Designing an antibody Fv against a STAS/SEC14 domain protein

The binder covers a mixed surface on its target, a STAS/SEC14 domain-containing protein from Flavobacteriia. A loop bearing neighbouring phenylalanines is flanked by a glutamate-rich helix and a lysine-rich stretch that runs into a strand. All structures and outcomes here are computed predictions, not laboratory measurements.

Target sequence: MINQLESKKENTLIYEFSEFITQYDIKKIEKDIEKVLKNRDKVNLMLYVHVEGENIASFVEEFRAGIKYWNKLNKIAYIGKKEKWARWVVIDNFFTKFKEKYFELDDIERAWKWLNE

Starting Fv: VH: EVQLQESGPSLVKPSQTLSLTCSVTGDSVKDGSWSWIRKFPGNKLEYMGYINWEGKTYYHPSLKSRISITRDTSKNQHYLQLSSVTTEDTATYYCANGFSDYWGEGTLVTVSA VL: DIVLTQSPATLSVTPGDSVSLSCRASQSVRKSLHWYQQKSHESPRLLIKYASTLESGIPSRFSGSGSGTDFTLSINSVETEDFGMYFCQQSFKRQATFGGGTKLEIK

Structure prediction before any mutation:
Amino acid sequence: MINQLESKKENTLIYEFSEFITQYDIKKIEKDIEKVLKNRDKVNLMLYVHVEGENIASFVEEFRAGIKYWNKLNKIAYIGKKEKWARWVVIDNFFTKFKEKYFELDDIERAWKWLNE
Amino acid sequence: EVQLQESGPSLVKPSQTLSLTCSVTGDSVKDGSWSWIRKFPGNKLEYMGYINWEGKTYYHPSLKSRISITRDTSKNQHYLQLSSVTTEDTATYYCANGFSDYWGEGTLVTVSA
Amino acid sequence: DIVLTQSPATLSVTPGDSVSLSCRASQSVRKSLHWYQQKSHESPRLLIKYASTLESGIPSRFSGSGSGTDFTLSINSVETEDFGMYFCQQSFKRQATFGGGTKLEIK
Repeated sequence: MINQLESKKENTLIYEFSEFITQYDIKKIEKDIEKVLKNRDKVNLMLYVHVEGENIASFVEEFRAGIKYWNKLNKIAYIGKKEKWARWVVIDNFFTKFKEKYFELDDIERAWKWLNE
Repeated sequence: EVQLQESGPSLVKPSQTLSLTCSVTGDSVKDGSWSWIRKFPGNKLEYMGYINWEGKTYYHPSLKSRISITRDTSKNQHYLQLSSVTTEDTATYYCANGFSDYWGEGTLVTVSA
Repeated sequence: DIVLTQSPATLSVTPGDSVSLSCRASQSVRKSLHWYQQKSHESPRLLIKYASTLESGIPSRFSGSGSGTDFTLSINSVETEDFGMYFCQQSFKRQATFGGGTKLEIK
């Protein structure tokens, strides 16, 4: 279930997921991206991902496979529980056009700092 | 429209270091990830490694003792060095962006005495 | 290493035929499987990203399917410019690997 959170930055969309990500969820995100692009060149995403283990990989791979606005995305911050994400998925973005980085739930200030730089 | 172009020697002697330059236009090397791939005789492709936007590198394990991928963001270039080459390193060398939707034209490097 | 096995090694067809090319991974790569075309004397060109997403500028006669270990590239009504080599590549692990390729040639 996707839940959109209020963002303090117009160029940054925030979503929370308690389960897997679906194609319907991705289409909602794309529609919201289109609205931001009326006044911005690029969009950042902050994605709260509450899944664990192999489901982390499934989430990231489904997002990458489904999203169509690769040239309009700048940075994707994945926010999750304290866990070694590198164990499950490669987040160094060598096979995406947008930058990706993982942050723990108690590290949100660092995520915002990175998104704004 | 990103463009990549390899440059460097086409002939290298065994035991020497192969050095190639990839010049990038239409994008900033600082903001992307950049790869080197080679194609051997017989159409076999090998992903040699990459340098990401933070300057971190990853190399094919079989090459890790001999390979270096670096960048110069002021020149908008990235580089491949492969030391101690043998005839088995004869291949067409490509640079690409990390996502590999933009490739250079490739440069044939022959390792021969 | 994740081994990608492509079949057939060579596929001889007449323009207008529809074809399917197979790529099988030695372990699950989920959807991190990409397809490239390489024509004679050209650099590889990305066709399909993440198993099924068509890259911009690629004709709609190309499509991809699969997940996990078994993947298919389909070409509906092959055209003369489609002849060449086709490679699959996985990016599931940092050590990316390519398949051995399928040669699509005119019959």

HC and LC mark the binder's heavy and light chains, and numbered residues without either prefix belong to the target. Numbering runs sequentially along each chain and follows no antibody scheme. Each step is made on, and compared with, the running best, which is initially the starting Fv.

What happens with HC G98R+D101Y in CDR-H3 together with LC Q89D+K93H in CDR-L3? Predicted affinity decreases sharply. Beforehand, HC Asp101 forms a salt bridge with Lys97, HC Gly98 and LC Gln89 graze the phenylalanine loop, and LC Lys93 makes no lasting contact. The variant cannot be placed reliably. Charges beside the aromatic rings and the removal of a partner for Lys97 are plausible costs, but no change is isolated.

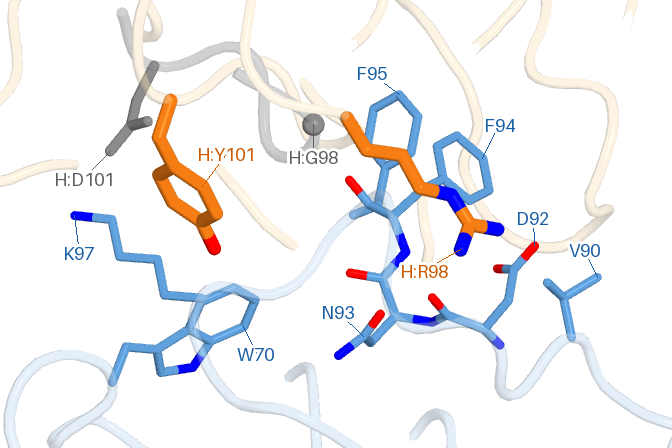
HC G98R+D101Y is overlaid on the earlier pose near Phe94, Phe95 and Lys97, with old side chains gray, new ones orange and target residues blue. Here and below, any dashes link polar atoms that lie close in one sampled model; the text follows the consensus of the predictions, so the two can differ.

How does HC D31E+W53F+D101R with LC S91Y fare? It is predicted to weaken binding greatly. In the running best, HC Asp31 pairs with Lys99, HC Trp53 rests against that lysine, and LC Ser91 sits against Phe94 and Phe95. No dependable pose emerges for the variant. Arginine at HC 101 may repel Lys97, and tyrosine at LC 91 may crowd the loop.

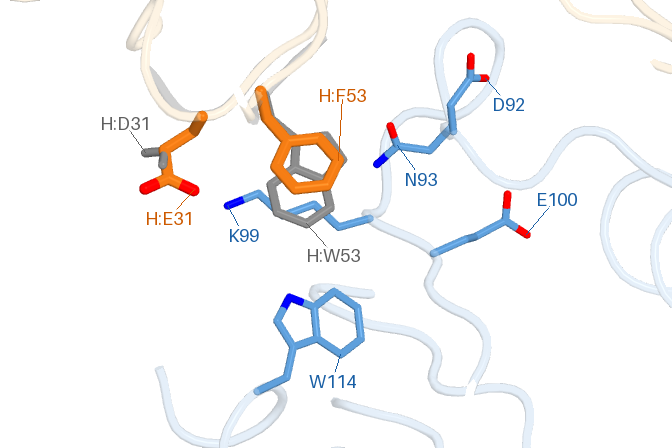
HC W53F+D31E is overlaid on the earlier pose near Lys99, Glu100 and Trp114.

What does HC D101E do alone? Predicted affinity is about the same, so the starting Fv remains the running best. The longer glutamate keeps the salt bridge to Lys97, suggesting that this pairing tolerates extra reach. Elsewhere, LC Lys49 gains contact with Trp70, while LC Ser32 loses its hydrogen bond to Glu61.

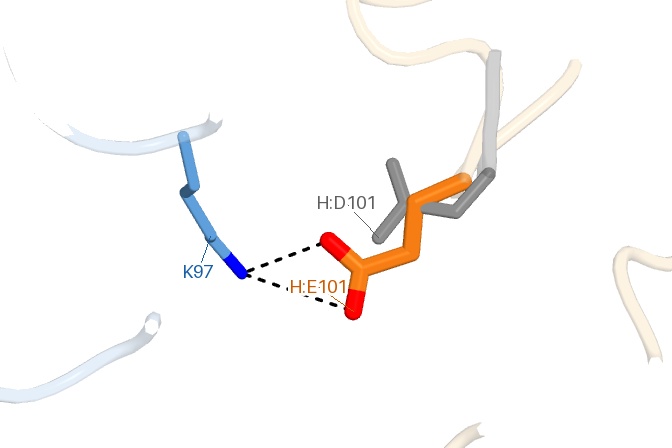
HC D101E is shown with Lys97.

What follows from HC S33D+Y50L with LC S32A+S91E? The modelled interface deteriorates severely. HC Ser33, HC Tyr50 and LC Ser91 originally surround Phe94, and LC Ser32 hydrogen-bonds to Glu61. The new arrangement is too uncertain to describe. Burying carboxylates against a nonpolar ring is generally costly, though the loss of the tyrosine or the hydrogen bond could also contribute.

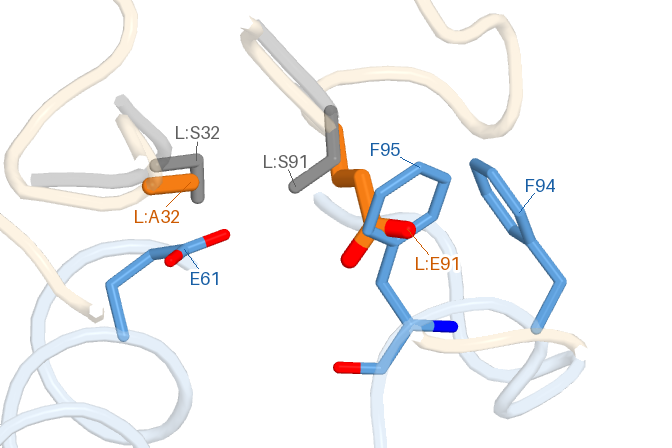
LC S91E+S32A is overlaid on the earlier pose near Glu61, Phe94 and Phe95.

What is the effect of HC F99P in CDR-H3? It is predicted to strengthen binding and becomes the running best. The phenylalanine lies against Trp70, Phe95, Thr96 and Lys97, and its backbone hydrogen-bonds to that of Phe94. Proline keeps the packing with Phe95, Thr96 and Lys97 but gives up the rest. The contacts therefore do not explain the gain. One possibility is that proline's ring, which restricts the backbone, holds CDR-H3 in a suitable shape.

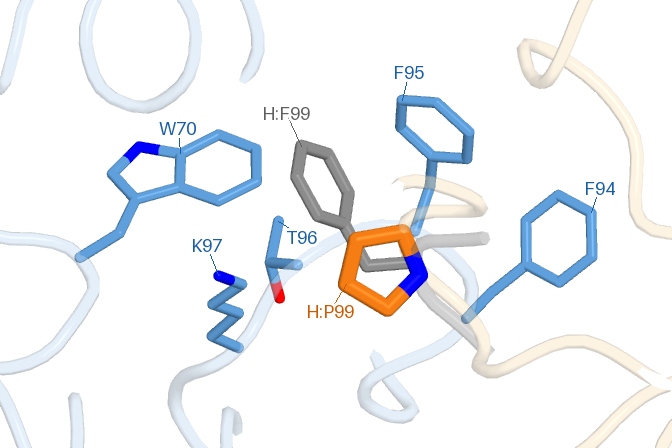
HC F99P is shown with Trp70 and the stretch from Phe94 to Lys97.

How does the design respond to LC Y50A in CDR-L2? This change is expected to hurt a great deal. Tyrosine spans Arg64, Ala65, Trp70 and Phe95, whereas alanine reaches only Ala65. A new salt bridge between LC Arg30 and Glu61 does not compensate. The broad ring seems valuable because it touches the helix and the loop residues at once.

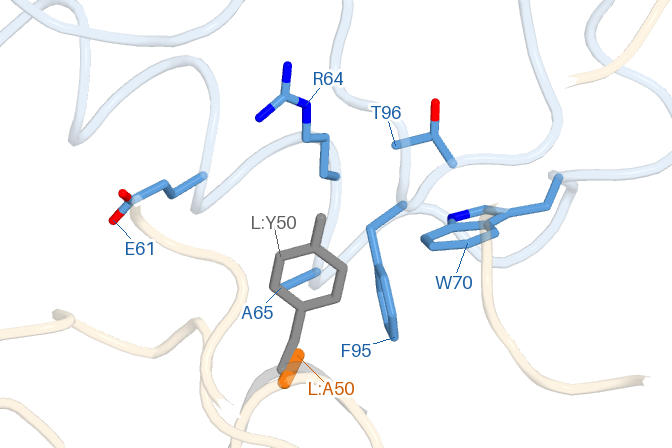
LC Y50A is shown with Arg64, Ala65, Trp70 and Phe95.

What about HC Y50Q in CDR-H2? Predicted affinity decreases. In the running best, this tyrosine hydrogen-bonds to Asp92 and leans on both Asp92 and Phe94. Glutamine touches Phe94 and Phe95 but leaves Asp92. Neighbouring contacts shift too: HC Tyr47 trades Phe94 for Phe95, while LC His34 and LC Tyr50 lose Phe95. A flexible amide probably makes a poorer wall around the loop than an aromatic ring.

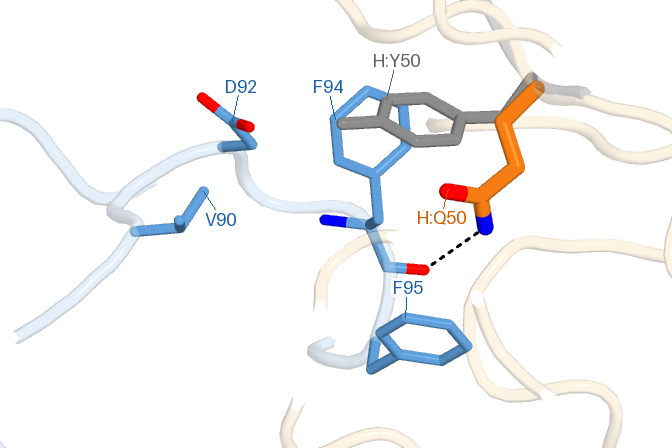
HC Y50Q is shown with Val90, Asp92, Phe94 and Phe95.

What comes of LC H34F in CDR-L1? The modelled interface deteriorates markedly. Histidine rests against Phe95, but the replacement finds no stable contact with the target. LC Tyr50 also loses Phe95, and LC Lys31 stops packing against Glu62. The site may need histidine's smaller size or polar nitrogens, so a more hydrophobic ring is no guarantee of a better fit.

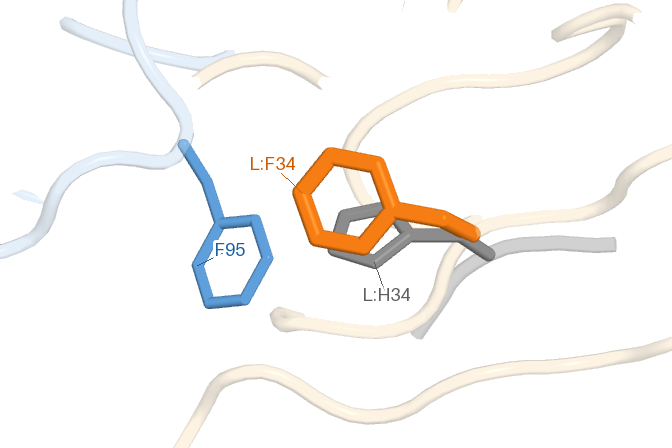
LC H34F is shown with Phe95.

How does LC Y50W compare with the running best? It is predicted to diminish binding. Tryptophan touches Arg64, Ala65, Trp70 and Phe95 just as tyrosine does, so the contacts give no clear reason. The penalty is smaller than with alanine, which suggests that a ring is useful here and that tyrosine has the better shape.

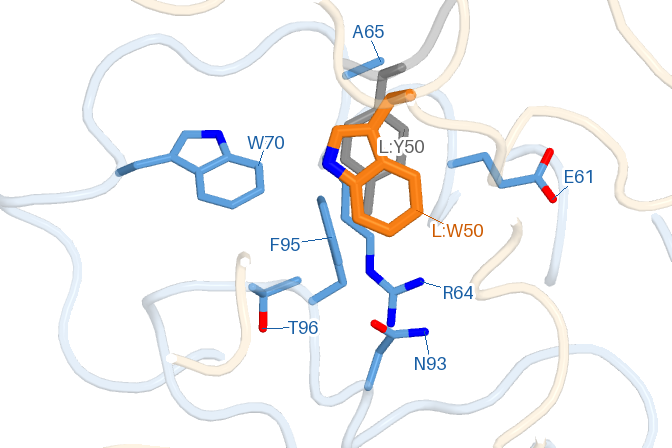
LC Y50W is shown with Arg64, Ala65, Trp70 and Phe95.

What does LC A96G do in CDR-L3? Predicted affinity increases, and the change joins HC F99P in the running best. Both alanine and glycine only brush Phe94, so no new contact accounts for the result. Removing the methyl group may ease local crowding or let the backbone settle more comfortably.

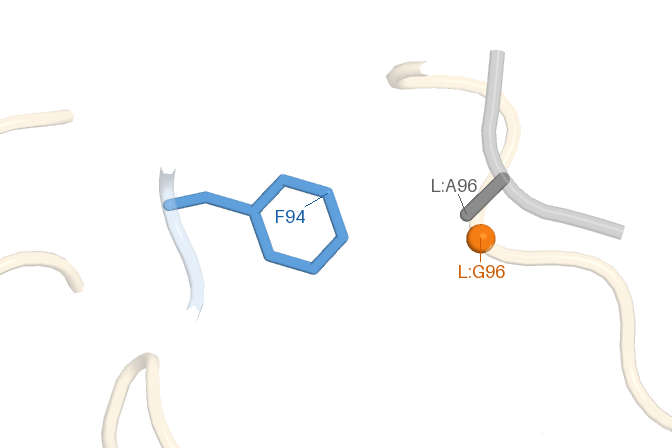
LC A96G is shown with Phe94.

What results from HC G32Q in CDR-H1? Predicted binding is essentially unchanged, and the change is not kept at this step. Glycine has no persistent target contact, and glutamine only just reaches Lys97. HC Pro99 also picks up Trp70, but these additions apparently count for little.

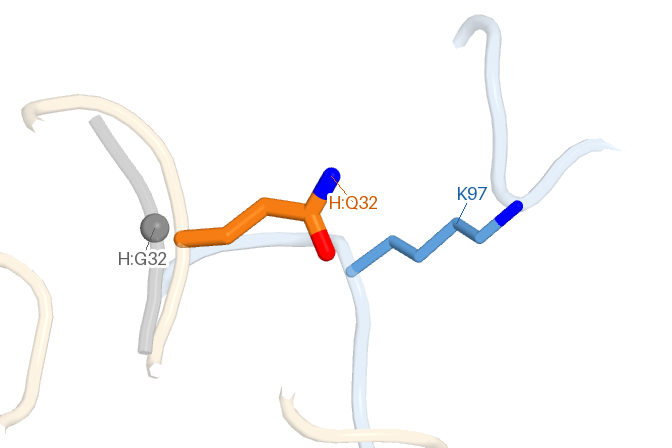
HC G32Q is shown with Lys97.

How does HC N97P with LC Y50H+S91D+F92M turn out? The combination is predicted to weaken binding drastically. HC Asn97 has no regular target partner, but LC Tyr50 spans helix and loop, LC Ser91 meets Phe94 and Phe95, and LC Phe92 lies against Glu61. Without a trustworthy pose, the cause stays open. Candidates include a smaller ring at LC 50, an acid beside the target's phenylalanines and a distorted CDR-H3.

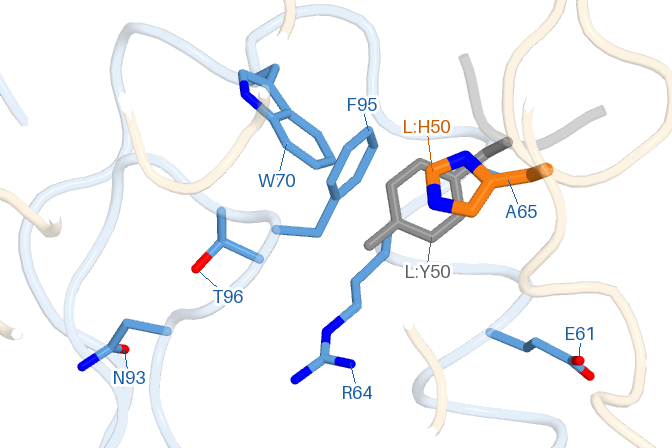
LC Y50H is shown with Arg64, Ala65, Trp70 and Phe95.

What happens with HC P99L? The modelled interface deteriorates. Proline contacts Phe95, Thr96 and Lys97, while leucine contacts Trp70 and Phe95 and makes a backbone hydrogen bond to the latter. Among other shifts, HC Tyr102 meets Lys97, but HC Asp101 loses its salt bridge to that lysine. This fits the idea that proline organises CDR-H3.

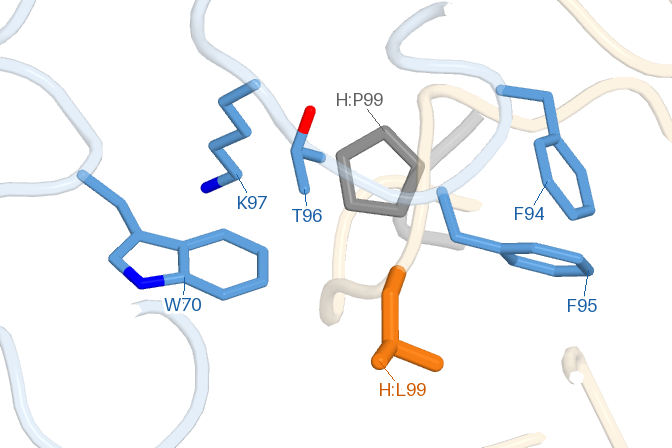
HC P99L is shown with Trp70, Phe95, Thr96 and Lys97.

What is the outcome of LC H34L+K49Y+Y50W+R94E? Predicted affinity decreases steeply. Before these changes, LC His34 touches Phe95, the framework residue LC Lys49 touches Trp70, LC Tyr50 touches both, and LC Arg94 lies on Val90. The variant's placement is unresolved. LC Y50W is already unfavourable alone, and a glutamate at LC 94 might repel Asp92, but the loss cannot be apportioned.

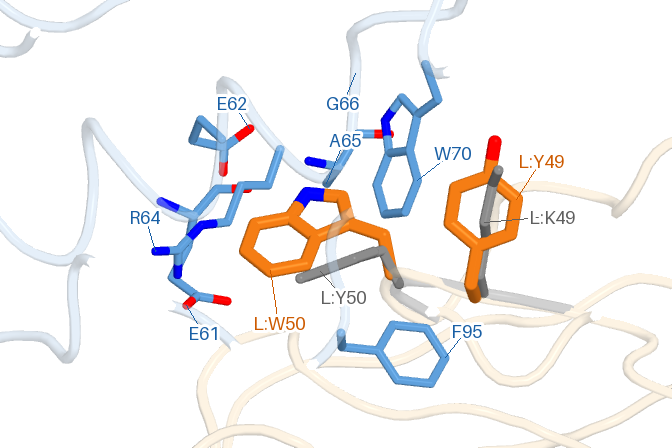
LC Y50W+K49Y is overlaid on the earlier pose near Arg64, Ala65, Trp70 and Phe95.

How does HC P99R fare? It is expected to hurt binding. Like leucine, arginine exchanges proline's Thr96 and Lys97 contacts for Trp70 and a backbone hydrogen bond to Phe95. It also brings a positive charge close to Lys97, and new hydrogen bonds elsewhere, to Asp92 and Asn93, do not make up the difference. Since neutral leucine also falls short, lost backbone restraint is a plausible shared cause.

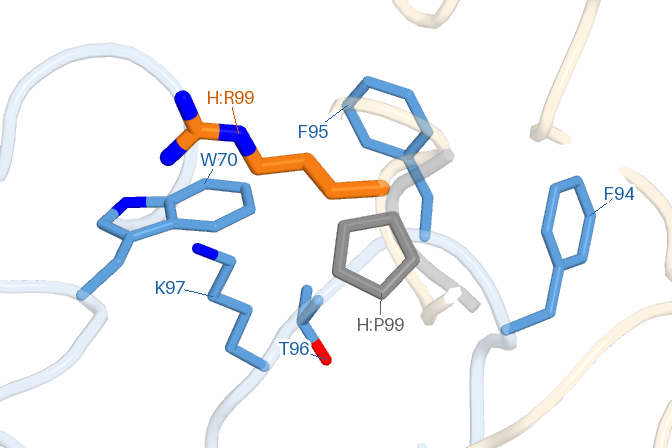
HC P99R is shown with Trp70, Phe95, Thr96 and Lys97.

What follows from HC G32Q with LC K31R+Q89L+Q95S? The set is predicted to boost binding, and all of it enters the running best. HC Gln32 now packs against Lys97, where glycine offered nothing. In CDR-L1, LC Arg31 retains lysine's salt bridge to Glu62, though not its packing. In CDR-L3, LC Leu89 skims Phe94 as well as Phe95, and LC 95 has no steady contact before or after.

Elsewhere, LC Arg30 gains a salt bridge to Glu61 as LC Ser32 loses its hydrogen bond there, and LC Lys49 moves from Trp70 to Phe95. Leucine may give the phenylalanines a more agreeable nonpolar neighbour, but no single change can take the credit, and HC G32Q alone makes little difference.

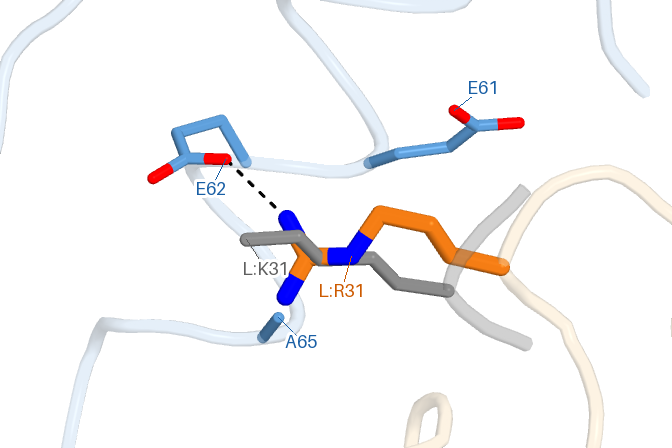
LC K31R is shown with Glu61, Glu62 and Ala65.

What does HC D31R+S33R+D101N with LC T53S do? Predicted affinity decreases. HC Arg33 keeps serine's contact with Phe94 and adds a salt bridge to Asp92 and hydrogen bonds to Asn93 and Thr96. LC Ser53 preserves threonine's hydrogen bond to the Ala65 backbone. However, HC Arg31 gives up the pairing with Lys99 and sits near the like-charged Lys42, while HC Asn101 lets go of Lys97. The bridges from HC Glu54 to Lys101 and LC Arg94 to Asp92 also disappear. The lost charge pairing probably outweighs the new bonds.

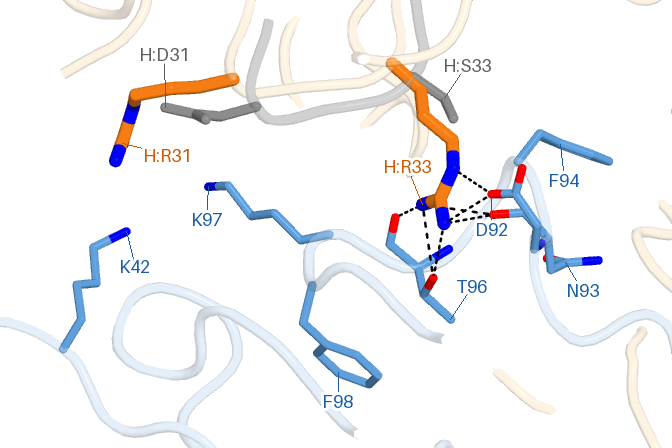
HC S33R+D31R is shown with Lys42, Asp92, Asn93, Phe94 and Thr96.

What is the effect of LC S52N in CDR-L2? Predicted affinity stays roughly level, and the running best is retained. Neither serine nor asparagine engages the target consistently, which probably explains why this polar swap matters so little.

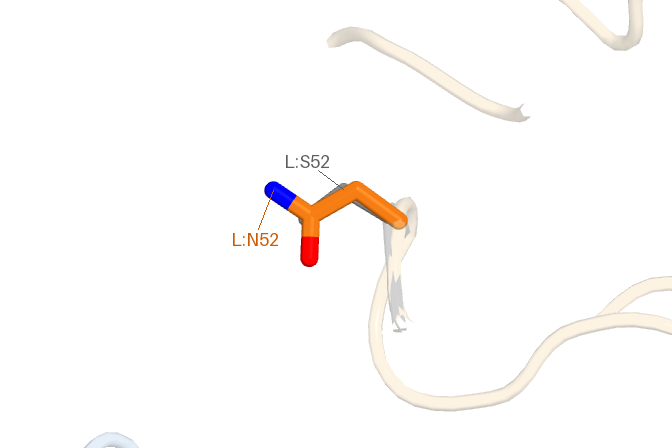
LC S52N is shown with no target residue near enough to draw.

The best design overall carries HC G32Q+F99P and LC K31R+Q89L+Q95S+A96G. It is predicted to bind far better than the starting Fv, and its interface is modelled with confidence.

Final Fv: VH: EVQLQESGPSLVKPSQTLSLTCSVTGDSVKDQSWSWIRKFPGNKLEYMGYINWEGKTYYHPSLKSRISITRDTSKNQHYLQLSSVTTEDTATYYCANGPSDYWGEGTLVTVSA VL: DIVLTQSPATLSVTPGDSVSLSCRASQSVRRSLHWYQQKSHESPRLLIKYASTLESGIPSRFSGSGSGTDFTLSINSVETEDFGMYFCLQSFKRSGTFGGGTKLEIK

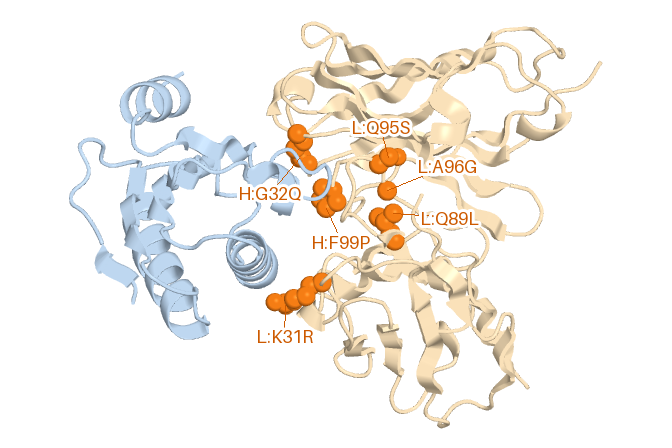
The final complex is shown with the target pale blue, the binder pale orange and side chains that differ from the start as orange spheres.

The predictions favor a close-fitting cradle for Phe94 and Phe95, built from HC Tyr47, HC Tyr50, LC His34 and the small HC Ser33 and LC Ser91. At LC 50, where the binder spans helix and loop, they prefer tyrosine to tryptophan and especially to alanine. Proline at HC 99 and glycine at LC 96 are each expected to help, perhaps through loop shape. Around this centre, the favored design matches charges: HC Asp31, HC Glu54 and HC Asp101 face Lys99, Lys101 and Lys97, while LC Arg30, LC Arg31 and LC Arg94 face Glu61, Glu62 and Asp92.

The predictions argue against phenylalanine at LC 34, glutamine at HC 50, and leucine or arginine in place of HC Pro99. Less directly, because the evidence comes from combined changes, they also discourage putting charged or bulky side chains at the small positions around the phenylalanines, or removing the acids that face the target's lysines.